A tryptophan on one strand of the target, alanyl-tRNA synthetase from Photobacterium, marked the site examined here. In the starting model, side chains from both CDR1 and CDR2 of a nanobody binder rested against it.

Target sequence: MTERLYMATSELTGVAQLIRCEADETGYIAVLDATLFHPQGGGQPSDSGELENAEGKRATVLQVKEVDGVILHWLDVPLAPGAVKMHVNQAMRQRHAVLHSVGHVIGNLGQEYGWKPVKAHHWPDECRIEFTPEASCSDVEAADIEVRLSDLIAQGLTANTVTDEKGLRWVGFGELPPWPCGGTHLTSLSEVNGQVRVTTKVKKNKLIVKYTFESSPESQPG

Starting nanobody: EVQLVESGGGLVQAGGSLRLFCAASGFDVSDYPISWLRQAPGKRREWVALIADSGPTLYADSVKDRFTISRDNAKNTVSLQMNSLKPEDTAIYFCARVGITDEEYGIPSFDYWGQGTQVTVSS

Modelled complex:
């Protein structure tokens, strides 16, 4: 059982004990007693980053997965058991959190038009929410979603969270319905520092809303 | 057959209290998260409160500290206690069941809705 530090803190650096590191066909699988690295799940990729041991040897964390309560870290090079310093890649953590949070908002917006979200992908090159219609659904244009999403981002809605007894986190932004989520989230929509573009398509009784995010270097005050 | 039926709405003066009930049939309220939402005339439907199947509660900022959601498993009901009511709380109130989430996909939805109950808060 790996302690999930990422559920309790937003810190991106910390220390842990590397319990074991074993070779497999693709690299090296490390197990820590506790981890800041968010595993793949909730419709998004895992964290990446780096482990550094007491001798200063560094290994890249390429991907992270949970198997039966144990969190596995794939490394590019081996590390001996012992104390390690964790460094989570901030840029990728932030990008995943933006795409995930925006996806939840889009899911809520589609429901306002009577479209029931049934599938979501928050991967950087494949972001989409798929919906099926409810009896009273109405047409949804990409521009309507973009305008509403821009307004919500401009309001800077803050996240309200609670973690249930099963360890499942519930996250909601302002007056929007909260959802359970296994991934990473922004603490406020004001952290969406860039442009979100949306396209829509209706095919075979399904609404598909695709979205992309391009961060702005200095286009908006925080 | 899954059904949700709201009751308890009515006319109340500002500052007053009202308790809404959501009676469920076709499923156990202990197995699903249940949410209250509301819609005023000419406005978007907005979320009010949620009680998770495991017990934790969440509230919209506009109702926090005034409203309390609770569940009675023996009666198979969810209720919303509304205190310190304001004219802006006037709306049709709906209860809705949250569909079972899949960690792989990450977005649940409301899969069943009640018909709604009117709450009118006069000044």

All structures and binding effects below were predicted, and none should be taken as an experimental finding. Each variant was built on the best design so far, the baseline, and compared with it. Numbering ran sequentially along each chain, without an antibody scheme.

## Variant 1: Leu58Tyr + Tyr105Gln

Leu58 in the binder's CDR2 lay against target Asn160, Val162 and Pro178, while Tyr105 in CDR3 touched target Lys119. With both replaced, the binder was predicted to rank below the baseline, which was kept. The complex could not be modelled reliably, so no contacts explained the decline.

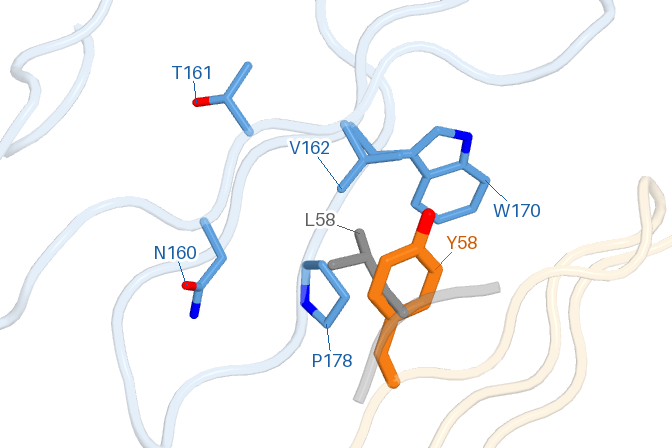
Leu58Tyr beside target Asn160, Val162 and Pro178, with the old side chain gray, the new one orange and target residues blue. Each close-up shows one of several predicted models, with close polar atoms joined by dashes; the description keeps to bonds found in a majority of the models.

## Variant 2: Leu58Ile + Ile107Val

Binder Leu58 was changed again, together with CDR3 Ile107, which contacted target His104, Pro117 and Ala120. The pair shifted predicted binding favorably and became the baseline. Ile58 kept the leucine's partners, while Val107 left target His104 and settled against Pro117, Val118, Lys119, Ala120 and Trp179. The smaller side chain may have fitted this strand better, although its effect was not isolated.

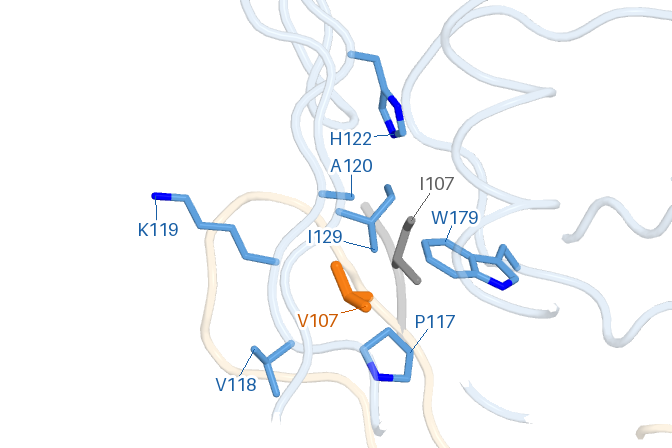
Ile107Val with target Pro117, Val118, Lys119, Ala120 and Trp179.

## Variant 3: Pro56Arg + Ile58Trp + Phe110His

In CDR2, Pro56 met target Val162 and Asp164, and Ile58 met target Asn160, Val162 and Pro178. CDR3 Phe110 leaned on target Pro177. When the three substitutions were applied, computed binding fell sharply. Arg56 lost contact with target Asp164, Trp58 added target Trp170, and His110 hydrogen-bonded to target Gln111. Binder Leu50 and Val107 parted from target Pro178 and Trp179, respectively, suggesting that bulkier CDR2 residues had disturbed the wider fit.

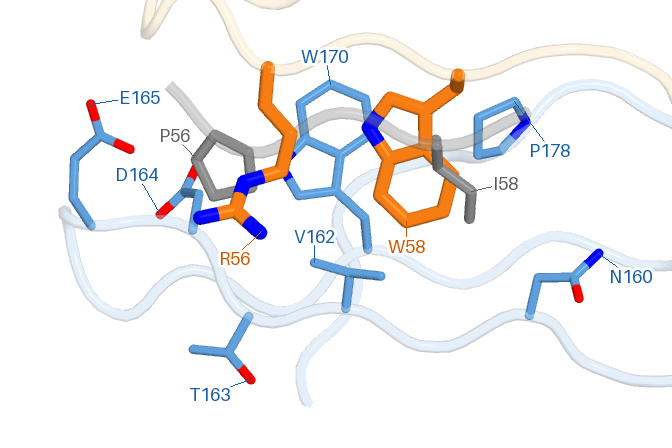
Ile58Trp + Pro56Arg with target Val162, Asp164, Trp170 and Pro178.

## Variant 4: Thr101Leu + Val107Ile

CDR3 Thr101 hydrogen-bonded to the backbone of target Val118, on the strand occupied by binder Val107. With these substitutions, the binder likely ranked far below the baseline. Leu101, lacking a hydroxyl, held no lasting contact, and Ile107 lost target Val118 and Lys119. Either change could have loosened the hold on this strand.

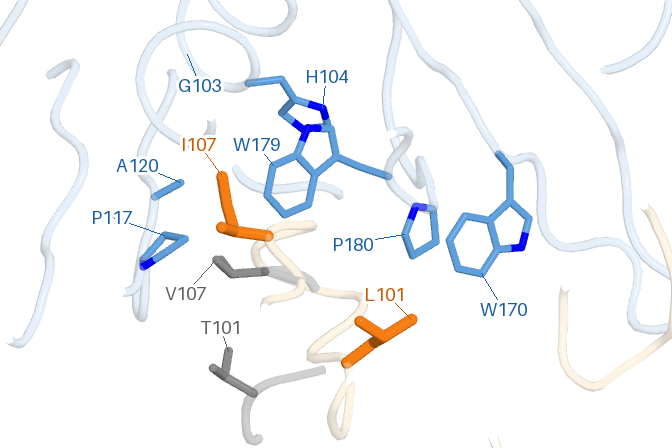
Val107Ile + Thr101Leu with target Pro117, Ala120 and Trp179.

## Variant 5: Val98Ala + Glu103Arg + Ser109Ile

Within CDR3, Val98 grazed target Trp170, Glu103 had no consistent partner, and Ser109 lay against target Lys116 and Pro117. Placed in the baseline, the substitutions shifted predicted binding very unfavorably. No dependable arrangement of the complex emerged, leaving the cause unresolved.

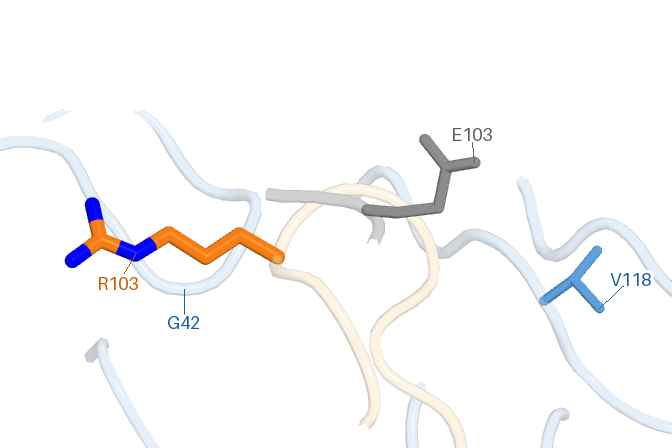
Glu103Arg, laid onto the baseline's pose, with target Gly42 and Val118.

## Variant 6: Tyr105Pro + Gly106Glu + Pro108Ala

In the baseline, binder Tyr105 contacted target Gly43, Lys119 and Ala120 and hydrogen-bonded to His121. Binder Pro108 rested on target Trp179 and Pro180, which binder Gly106 only brushed. Once the substitutions were applied, predicted binding went up, and all three were carried forward.

Glu106 reached target Gly42, Pro180, Cys181 and Gly182, hydrogen-bonding to the backbone of the last. Ala108 retained target Trp179, whereas Pro105 made little contact. A carboxylate suits the exposed backbone amides of glycine-containing loops and may have supplied a new anchor, though moving the proline could also have reshaped CDR3.

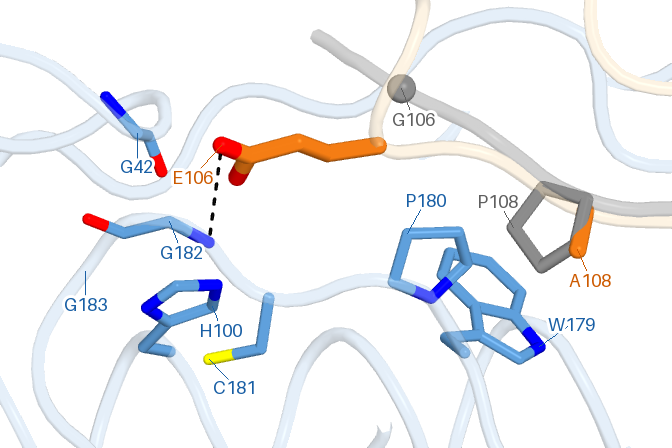
Gly106Glu + Pro108Ala with target Gly42, Trp179, Pro180 and Gly182.

## Variant 7: Glu106Asp + Val107Glu

Binder Glu106 held the backbone of target Gly182, and binder Val107 sat between the target's Pro117–Ala120 strand and Trp179. With both changed, the binder was expected to rank far below the baseline. Its placement on the target was uncertain, but a charge in valine's largely nonpolar seat would plausibly have been costly.

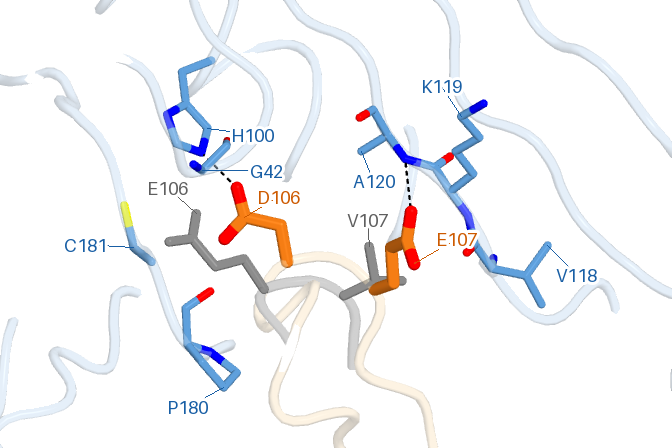
Glu106Asp + Val107Glu with target Gly42, Val118, Ala120 and Pro180.

## Variant 8: Glu104Gln + Asp111Arg

Both CDR3 acids lay near target lysines, Glu104 against Lys119 and Asp111 just reaching Lys116. Replacing them shifted modelled binding unfavorably. Gln104 hydrogen-bonded to the backbone of target Ala120, while Arg111 found no stable partner. The binder had probably lost some charge complementarity with this positive stretch.

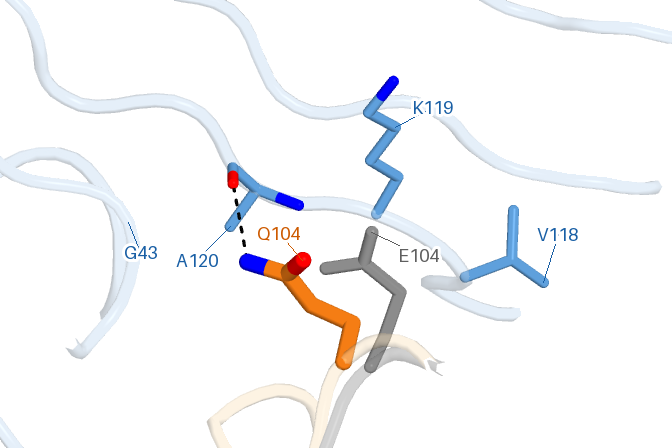
Glu104Gln with target Gly43, Val118, Lys119 and Ala120.

## Variant 9: Glu106Asp + Asp111Asn

Binder Glu106 spanned target Gly42 and Pro180–Gly182, and binder Asp111 skimmed target Lys116. When the pair was substituted, predicted binding went down. Asn111 remained marginal, while the shorter Asp106 left the target's Gly182 loop and hydrogen-bonded to its His100, His104 and His122. These bonds may not have made up for the lost reach, or for the charge removed at position 111.

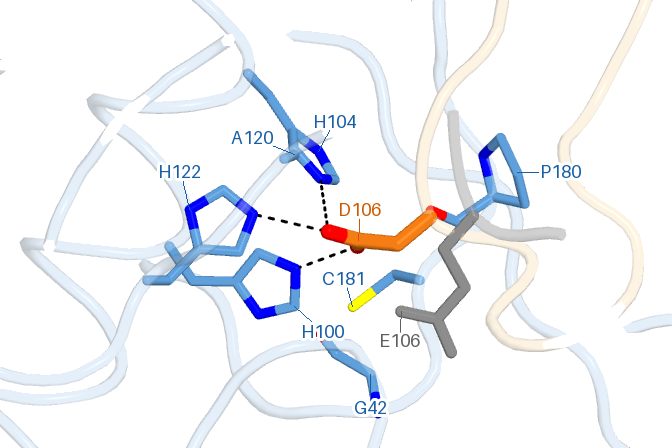
Glu106Asp with target Gly42, His100, His104 and His122.

## Variant 10: Ala52Arg + Val107Ile

CDR2 Ala52 touched target Trp170, and binder Val107 lay along target Pro117–Ala120 and Trp179. With both enlarged, the binder likely ranked far below the baseline. Arg52 formed a salt bridge with target Asp164 and a hydrogen bond to the backbone of target Leu168, and Ile107 kept valine's partners. The contacts did not explain the loss, although crowding was possible.

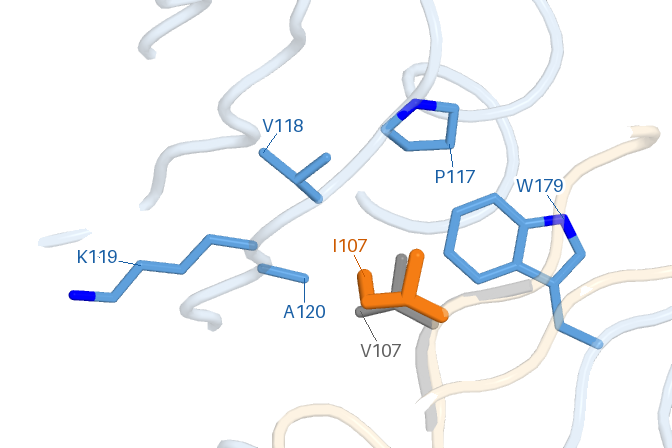
Val107Ile with target Pro117 through Ala120 and Trp179.

## Variant 11: Val107Ile + Ser109Leu

Binder Val107 and Ser109 shared target Pro117, and the serine also met target Lys116. These substitutions moved computed binding in the unfavorable direction. Ile107 again preserved valine's contacts, but Leu109 lost target Lys116. The strand may have offered too little room for larger side chains.

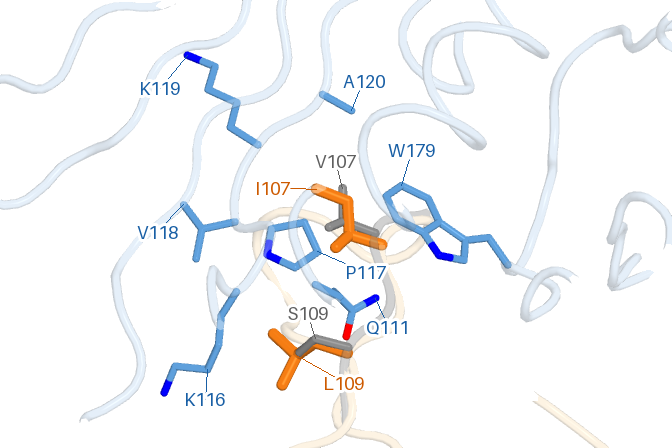
Val107Ile + Ser109Leu with target Gln111, Lys116, Pro117 and Trp179.

## Variant 12: Ile58Leu + Phe110Thr

Binder Ile58 covered target Asn160–Val162 and Pro178. Binder Phe110 touched target Pro177 and hydrogen-bonded through its backbone to target Gln111. When both were replaced, predicted binding rose, and the variant became the baseline.

The restored Leu58 added target Trp170, while Thr110 gave up target Pro177 but kept the backbone bond. Elsewhere, binder Val98 closed on target Trp170, and the backbone of binder Ala108 bonded to target Trp179. Removing the phenyl ring may have let CDR3 settle, though neither substitution was tested alone.

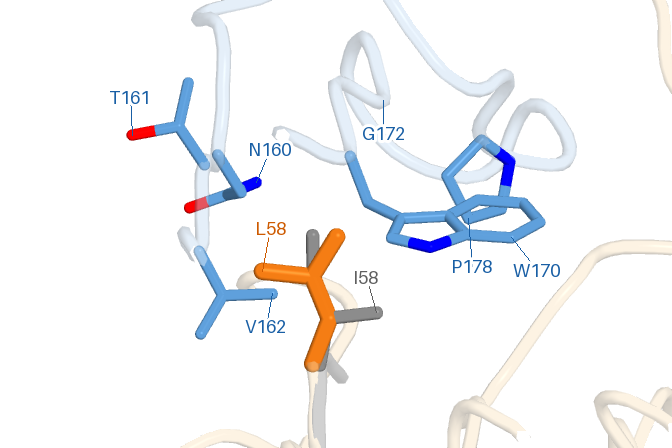
Ile58Leu with target Asn160, Thr161, Val162, Trp170 and Pro178.

## Variant 13: Glu106Ser + Ala108Ile

Binder Glu106 engaged target Gly42 and Gly182, and binder Ala108 engaged target Trp179. With these two replaced, the binder was predicted to rank far below the baseline. Ser106 scarcely reached the target, and Ile108 contacted target Trp179 and Pro180 without alanine's backbone bond. Losing the hydrogen bonds at both positions probably contributed.

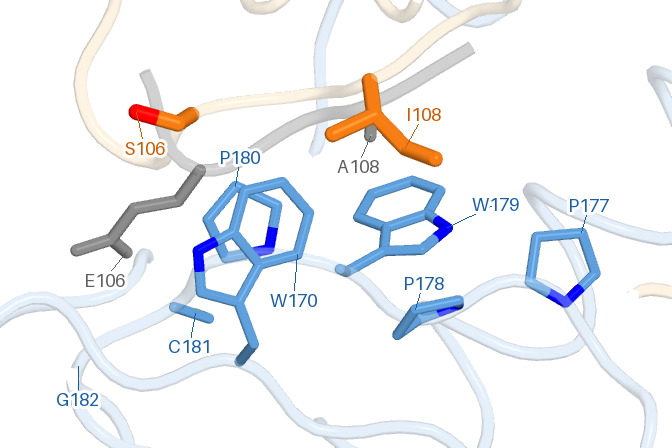
Ala108Ile + Glu106Ser with target Trp179, Pro180 and Gly182.

## Variant 14: Leu50Lys + Val107Ile

CDR2 Leu50 rested on target Trp170 and Pro178, while binder Val107 remained against target Pro117–Ala120 and Trp179. The substitutions shifted predicted binding very unfavorably, and the baseline stood. No trustworthy structure resulted, but lysine would likely have been poorly solvated against that nonpolar patch, and isoleucine may have added to the cost.

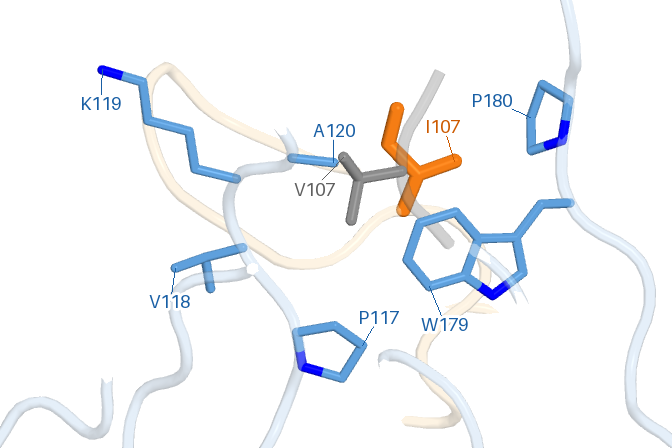
Val107Ile, laid onto the baseline's pose, with target Pro117 through Ala120 and Trp179.

## The resulting interface

Variant 12 was the best design overall and was predicted to bind far better than the start, with a confidently modelled interface. It carried Tyr105Pro + Gly106Glu + Ile107Val + Pro108Ala + Phe110Thr, all in CDR3.

Final nanobody: EVQLVESGGGLVQAGGSLRLFCAASGFDVSDYPISWLRQAPGKRREWVALIADSGPTLYADSVKDRFTISRDNAKNTVSLQMNSLKPEDTAIYFCARVGITDEEPEVASTDYWGQGTQVTVSS

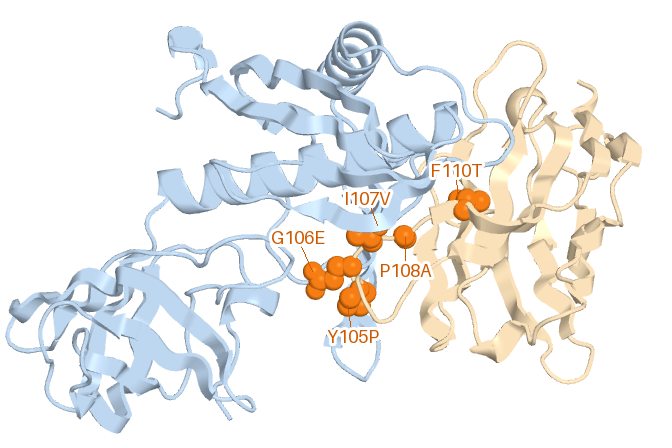
The whole final complex, with the target pale blue, the binder pale orange and side chains differing from the start as orange spheres.

The predictions favored a binder that covered target Val162, Trp170 and Pro178 with moderately sized nonpolar residues: Pro33, Leu50, Pro56, Val98 and leucine or isoleucine at 58. In the binder's unvaried framework, Trp47 lay along target Glu175–Pro178 and Arg44 paired with target Glu112.

In CDR3, they favored a glutamate at 106 long enough to reach target Gly182, valine at 107 against the target's Pro117–Ala120 strand, small residues at 108–110, and acids at 104 and 111 facing target Lys119 and Lys116. Because substitutions always came in groups, each preference remained an inference. With that caution, the predictions argued against aromatics at binder position 58, positive residues at 50, 52 and 56, a shorter side chain at 106, isoleucine or an acid at 107, and bulky hydrophobic residues at 108 and 109.